The difficulty with this site is its mixture. Greasy and aromatic side chains (I13, W14, I27, Y54, I64) sit among acids (E51, D55, D57, D65) and bases (R5, K16, K44), so a binder has to bury hydrophobic surface without setting like charges against each other. The target is a YgiT-type zinc finger protein, possibly only one domain of it. Both the structures and the verdicts on binding below were computed from predicted complexes; nothing was measured.

Target sequence: MQRKRKNMMDTCIWCKNSKLRDGETDIEVNIAGEVVIFPGIKCKICPECGEKYYDADSEQQKHIDEITHRLHTHYKSLHLRRKLSRSGDSLLLRIPRDVEREYGLNENIEVEISAYDKKKIIIEVV

The starting binder was a 65-residue minibinder. Its N-terminal loop ran along the target, with Y4 and F6 pairing backbone to backbone with target A56 and Y54. Helix 1 and the loop at A33 covered I13 and W14, while helix 3 placed F56 and F57 near Y54, I27 and I64. Each candidate altered the best design so far, and its changes were kept only if it was predicted to bind better.

Starting binder sequence: QKLYYFSKRFYKELAAEILKKIKRPGSVEVKIAGETYTLEITEEQLEFLRKDADNFFEFARFLNQ

Here is the predicted structure of the unmutated complex.
Amino acid sequence: MQRKRKNMMDTCIWCKNSKLRDGETDIEVNIAGEVVIFPGIKCKICPECGEKYYDADSEQQKHIDEITHRLHTHYKSLHLRRKLSRSGDSLLLRIPRDVEREYGLNENIEVEISAYDKKKIIIEVV
Amino acid sequence: QKLYYFSKRFYKELAAEILKKIKRPGSVEVKIAGETYTLEITEEQLEFLRKDADNFFEFARFLNQ
């Protein structure tokens, strides 16, 4: 992407003459449906409006980008789609091998099954 | 040295202006806080902006591509 961007390091671009101050904040990121929190992220804060500014070229941002990419890839590999199947009068869900391996499942494992909001079935290993 | 800072409000306004003005990859001109930006938007970037999400930290990855 080619872009032109004004340097706004020292003042808030909406408050104009408000000088930004150093600060920290926790950042919440949604990665493939999972919430991840990055604590203590350095930023600059407008004391008039509270807007927070982050340096796109910082080592902090590069670190965040690396982690989110890795987690995004990991979480997507665990989102699997499978059709239910029927065996006689019973309906079956075959556990994907990737989930079986990740959770160490076998026929000796007991699980608790609960329904949630009519679209989710939660299976917990006990 | 020129440093590039971004904020949640800047991202939201930029995304809204881009999505209002173009529907497929290409050049777009947007005005934010009195400044005019000319941007070349790829298909991947356009799809990223179409997400209804407060994933503005992924916006930095968007900038670094």

The first candidate carried E13->L + A33->L. In the starting design, E13 packed against target W14, and A33 lay on I13 and W14 while its backbone hydrogen-bonded to K16. Prediction for E13->L + A33->L: probably a worse binder. Both leucines still met W14, and L33 kept I13, but the backbone bond to K16 was gone and the whole pose had shifted. Leucine's extra bulk at 33 may have pushed the loop away.

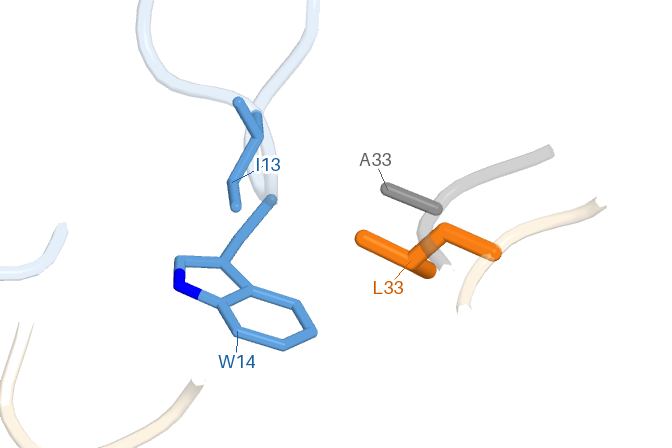
A33->L beside target I13 and W14, with the old side chain in gray, the new one in orange and the target's residues in blue. Dashes in these pictures mark polar contacts in a single prediction; some don't hold up in repeat predictions, and the text doesn't count them.

Next came E13->M + A33->S + F62->Y. The first two positions had the contacts just described; F62 had no steady contact with the target. As far as binding the target goes, this set was predicted to be detrimental. M13 stayed on W14, and S33 kept the backbone bond to K16 and added side-chain hydrogen bonds to K16 and to the backbone of I13. It no longer packed on I13, however, and Y5 lost M9. Less greasy contact is a possible reason.

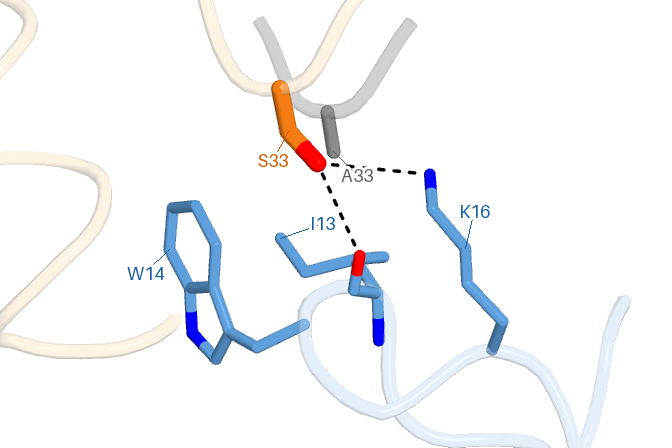
A33->S, with target I13, W14 and K16.

Another candidate combined I32->F + A33->R + Y37->Q. I32 had only grazed target W14 and Y37 only M8, so A33 was the main contact of the three. The binder was altered by all three changes, and its predicted grip on the target was badly loosened. The model settled on no reliable pose, so no new contacts can be read. A long, charged arginine in place of a small alanine, close to the basic K16, may have been hard to accommodate.

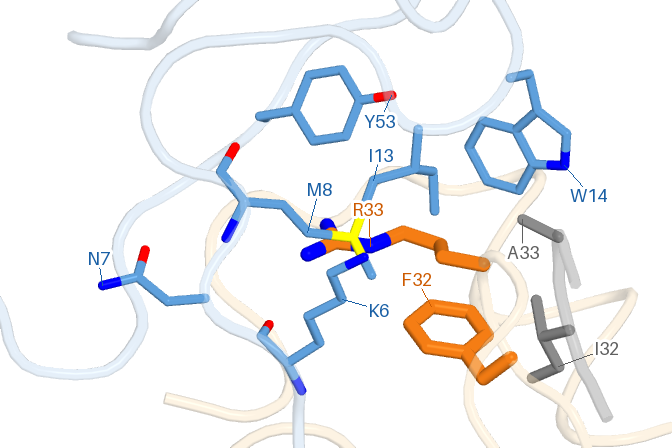
A33->R and I32->F, laid onto the earlier design's pose, near target K6, N7, M8, I13, W14 and Y53.

L3->F + F6->Y was tried next. L3 had no steady contact; F6 packed on target Y54, A56 and Q61 and paired with the backbone of Y54. Were the binder to take on both changes, the predicted result would be about the same binding, and they were not kept. Y6 held the backbone pairing, Y54 and Q61 but not A56, while F3 only brushed A56. The pose shifted: E58 gained a hydrogen bond to H72, F10 lost I13, and A33 lost its bond to K16. Gains and losses may simply have cancelled.

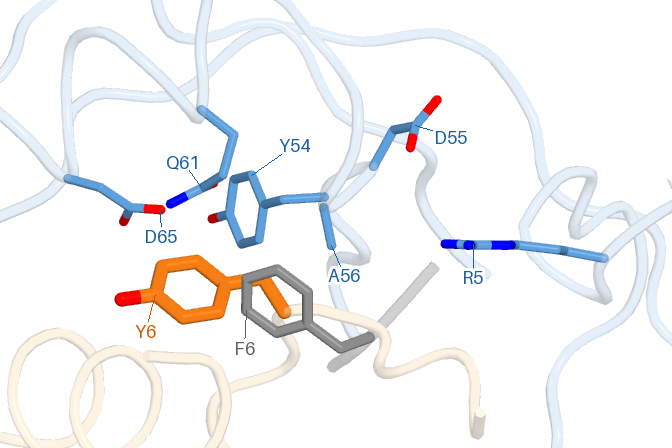
F6->Y, with target R5, Y54, D55, A56, Q61 and D65.

The following candidate carried L19->R + N55->L. L19 did not touch the target, and N55 only grazed N30. The pair was predicted to have almost no effect on binding, and it was not kept. Neither new side chain made a steady contact, which fits positions that contributed little to begin with.

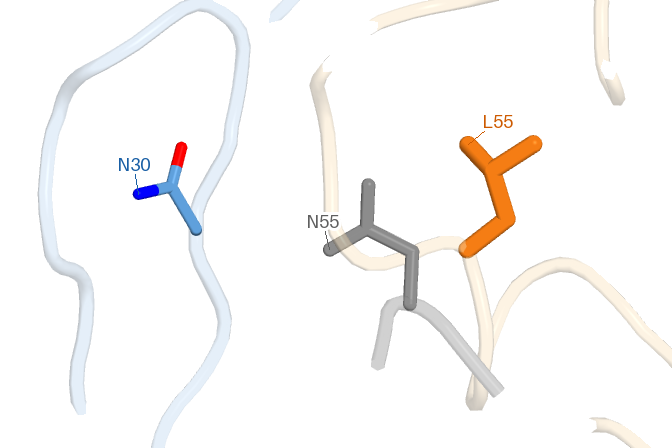
N55->L, with target N30.

L3->K + L39->Q changed two leucines that had no steady contact with the target. Where both changes were made, the binder's predicted affinity slipped. K3 came only fleetingly near M8, D55 and D57, Q39 touched nothing, and F10 lost its packing on I13. A lysine near two acids looks favorable on paper, so the contacts do not clearly explain the result.

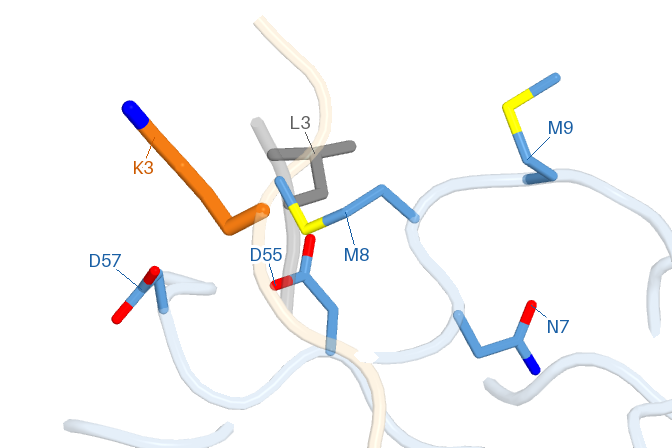
L3->K, with target N7, M8, M9, D55 and D57.

K8->N + R9->Y + A33->M came next. K8 and R9 both hydrogen-bonded to target E51 through their backbones, R9 also packed on W14, and A33 had its usual contacts with I13, W14 and K16. Prediction for the trio: probably a much worse binder. No trustworthy pose emerged. Losing two positive charges close to the acidic E51 is a plausible cause, though A33->M changed too.

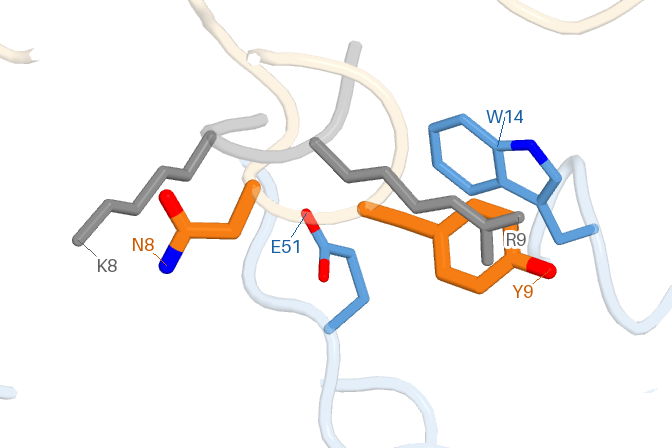
R9->Y and K8->N, laid onto the earlier design's pose, with target W14 and E51.

In L3->N + E13->Q, the first position had no steady contact and the second packed on target W14. As far as binding goes, the pair was predicted to be detrimental. Yet N3 gained packing and a hydrogen bond at D55, and Q13 stayed on W14. The listed contacts therefore do not account for the loss; the missing negative charge at 13 may have mattered.

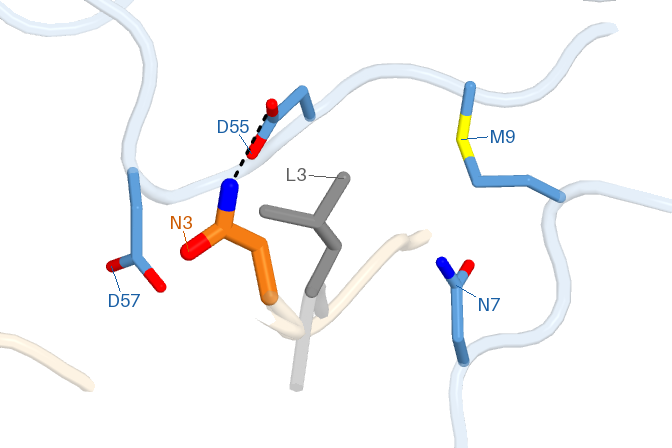
L3->N, with target N7, M9, D55 and D57.

K2->R + Y11->A changed two residues that had no steady contact with the target. The binder was altered by both, and its predicted grip was tightened, so both were carried forward. R2 formed a salt bridge with D57, while A11 still touched nothing and F10 lost I13. The new pairing of opposite charges is the likeliest reason, although Y11->A was not tested apart from it.

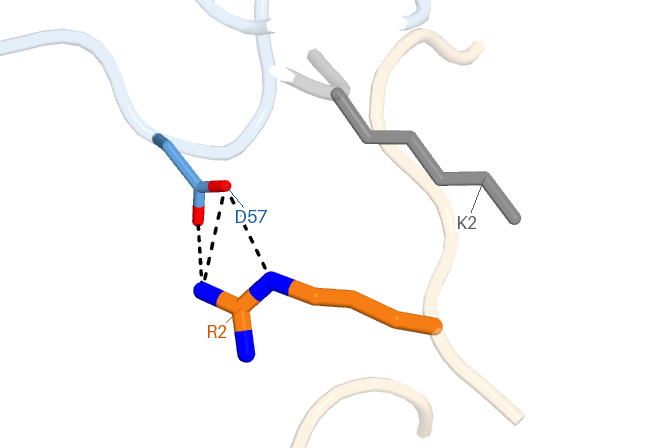
K2->R, with the old binder laid onto the new pose, and target D57.

From this design came L3->Y + Y5->W + A33->R. L3 now grazed target A56, Y5 packed on M9, Y54 and D55, and A33 kept its contacts with I13, W14 and K16. Were the binder to take on all three, the predicted result would be a loss of binding. This was despite wider packing: W5 reached R5, M8, K44 and Y53 as well, and Y3 and Y37 met R3. R33 still lay on I13 and W14, but its backbone bond to K16 was lost, perhaps because the two positive side chains repelled each other.

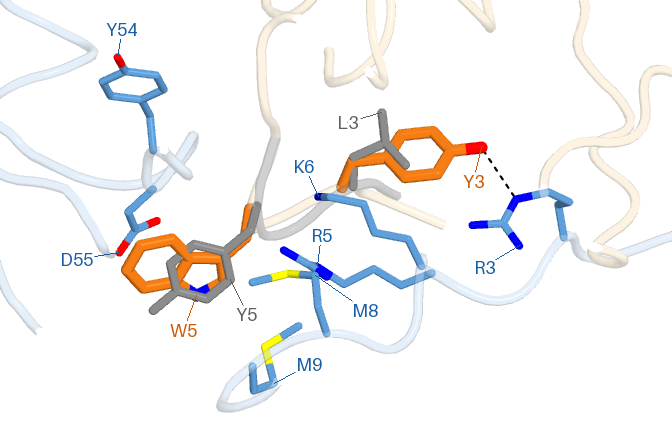
Y5->W and L3->Y, with target R3, R5, K6, M8, M9, Y54 and D55.

F6->W + S7->D touched the heart of the loop. F6 packed on target Y54, A56 and Q61 and paired with Y54's backbone; S7 hydrogen-bonded to E51 and packed on E51 and Y53. The pair was predicted to weaken binding severely. No dependable pose was left to inspect. Aspartate would set a second negative charge against E51, a likely problem, though the bulkier tryptophan may share the blame.

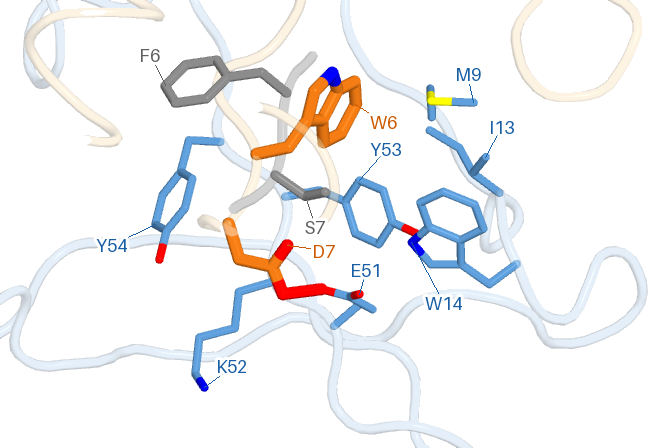
F6->W and S7->D, with target M9, I13, W14, E51, K52, Y53 and Y54.

The next candidate, F6->L + R9->F + F56->Y, altered F6 again, along with R9 on target W14 and E51 and F56 on Y54. Where these were made, predicted affinity slipped a long way. The pose was again unreliable. Phenylalanine at 9 gives up the positive charge near E51, which may be part of the cause.

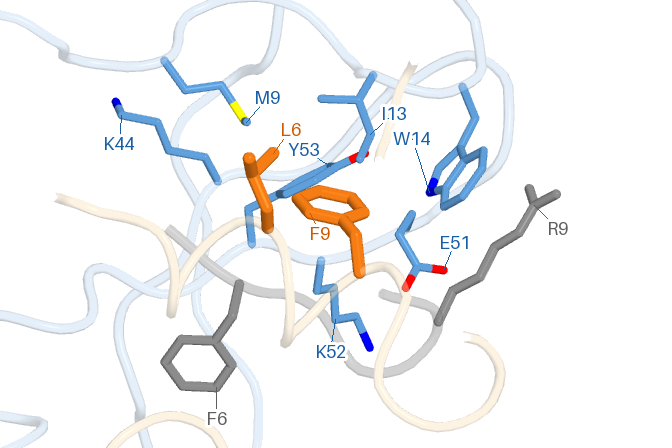
F6->L and R9->F, laid onto the earlier design's pose, with target M9, I13, W14, K44, E51, K52 and Y53.

K8->E + F10->N + F57->Q followed. K8's backbone bonded to target E51, F10 lightly touched I13, W14 and E51, and F57 packed on I27, Y54 and I64. Prediction: probably a much worse binder. No firm pose could be read. Two greasy rings had been exchanged for polar side chains at a largely hydrophobic surface, a plausible reason.

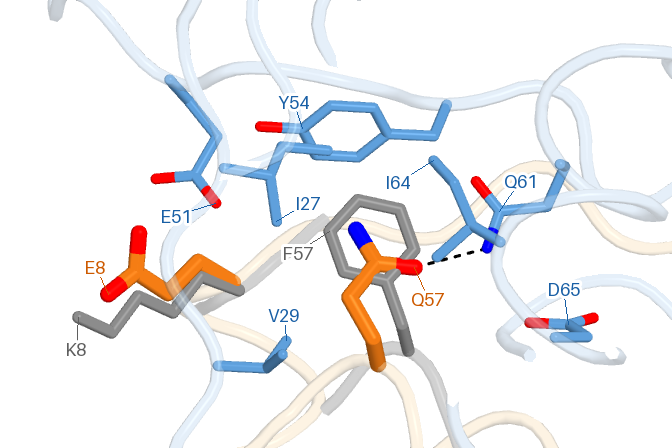
F57->Q and K8->E, with target I27, V29, E51, Y54, Q61, I64 and D65.

R2->V + R9->E removed the arginine bridged to target D57 and the one on W14 and E51. As far as binding goes, the pair was predicted to be strongly detrimental. V2 packed on K4 instead, and E9 kept W14 and the backbone bond to E51. That left a lost salt bridge and two acids facing each other, a likely explanation for the pair together.

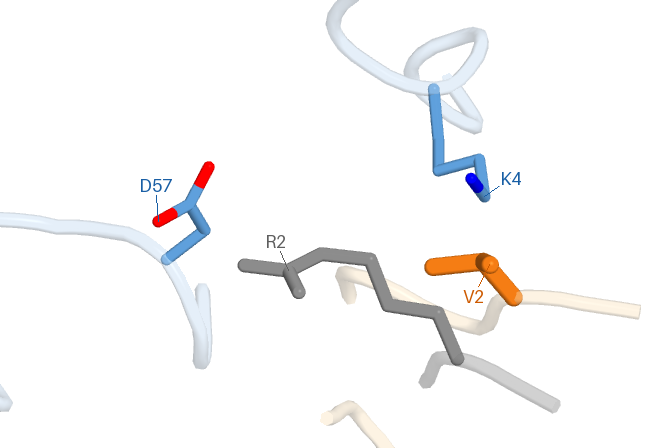
R2->V, with target K4 and D57.

L3->F + F6->Y then returned, joined by D52->N. L3 grazed target A56, F6 had its contacts with Y54, A56 and Q61, and D52 grazed H72. The binder was altered by all three, and its predicted grip was tightened, so all three were kept. Y6 retained every contact of F6 and added a hydrogen bond to Q61; Y4 gained R3 and K4, and F56 gained I27. Tyrosine keeps the aromatic ring and adds a polar hydroxyl, which may have helped, but D52->N and the altered background cannot be separated from it.

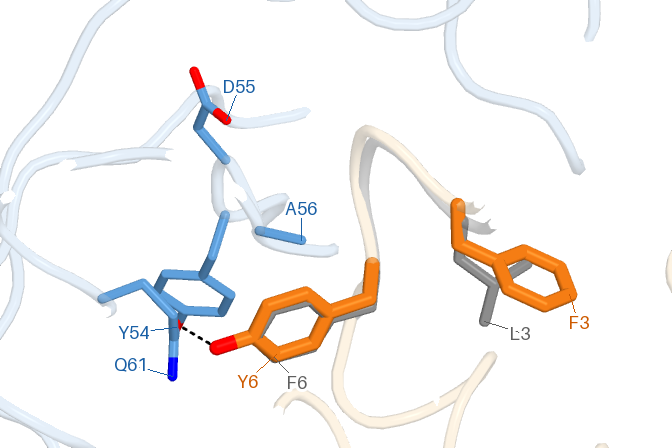
F6->Y and L3->F, with target Y54, D55, A56 and Q61.

F57->M + R61->S worked on helix 3, where F57 packed on target V29 and I64 and R61 on D65. Were the binder to take on both, the predicted result would be an improvement in binding, and both were kept. M57 packed on I27 and I64, and its backbone hydrogen-bonded to Q61; S61 barely reached D65. Methionine, greasy but flexible, may suit this pocket.

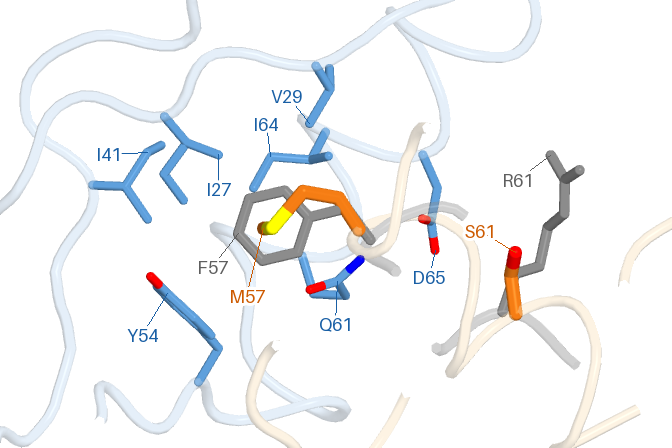
F57->M and R61->S, with target I27, V29, I41, Y54, Q61, I64 and D65.

This last candidate was the best overall, predicted to bind far better than the starting design. It combined K2->R, L3->F, F6->Y, Y11->A, D52->N, F57->M and R61->S.

Final binder sequence: QRFYYYSKRFAKELAAEILKKIKRPGSVEVKIAGETYTLEITEEQLEFLRKNADNFMEFASFLNQ

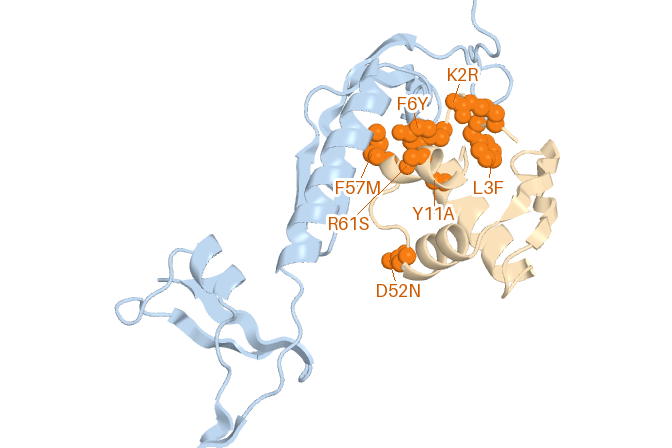
The whole final complex, with the target in pale blue, the binder in pale orange and the side chains that differ from the start as orange spheres.

For this target, the predictions favor a loop that pairs with the backbone of Y54 and A56, an arginine at 2 to meet D57, and phenylalanine or tyrosine at 6; leucine and tryptophan there appeared only in failing combinations. They favor keeping serine at 7 and arginine at 9, both beside E51, and adding no acid there. Alanine at 33 looks worth keeping, since every replacement, large or small, came with a predicted loss, as did every replacement of E13. On helix 3 they favor greasy side chains at 56 and 57 against I27, Y54 and I64, with methionine promising at 57. Nearly all of these changes were tested in company, so each lesson is a lead rather than a rule.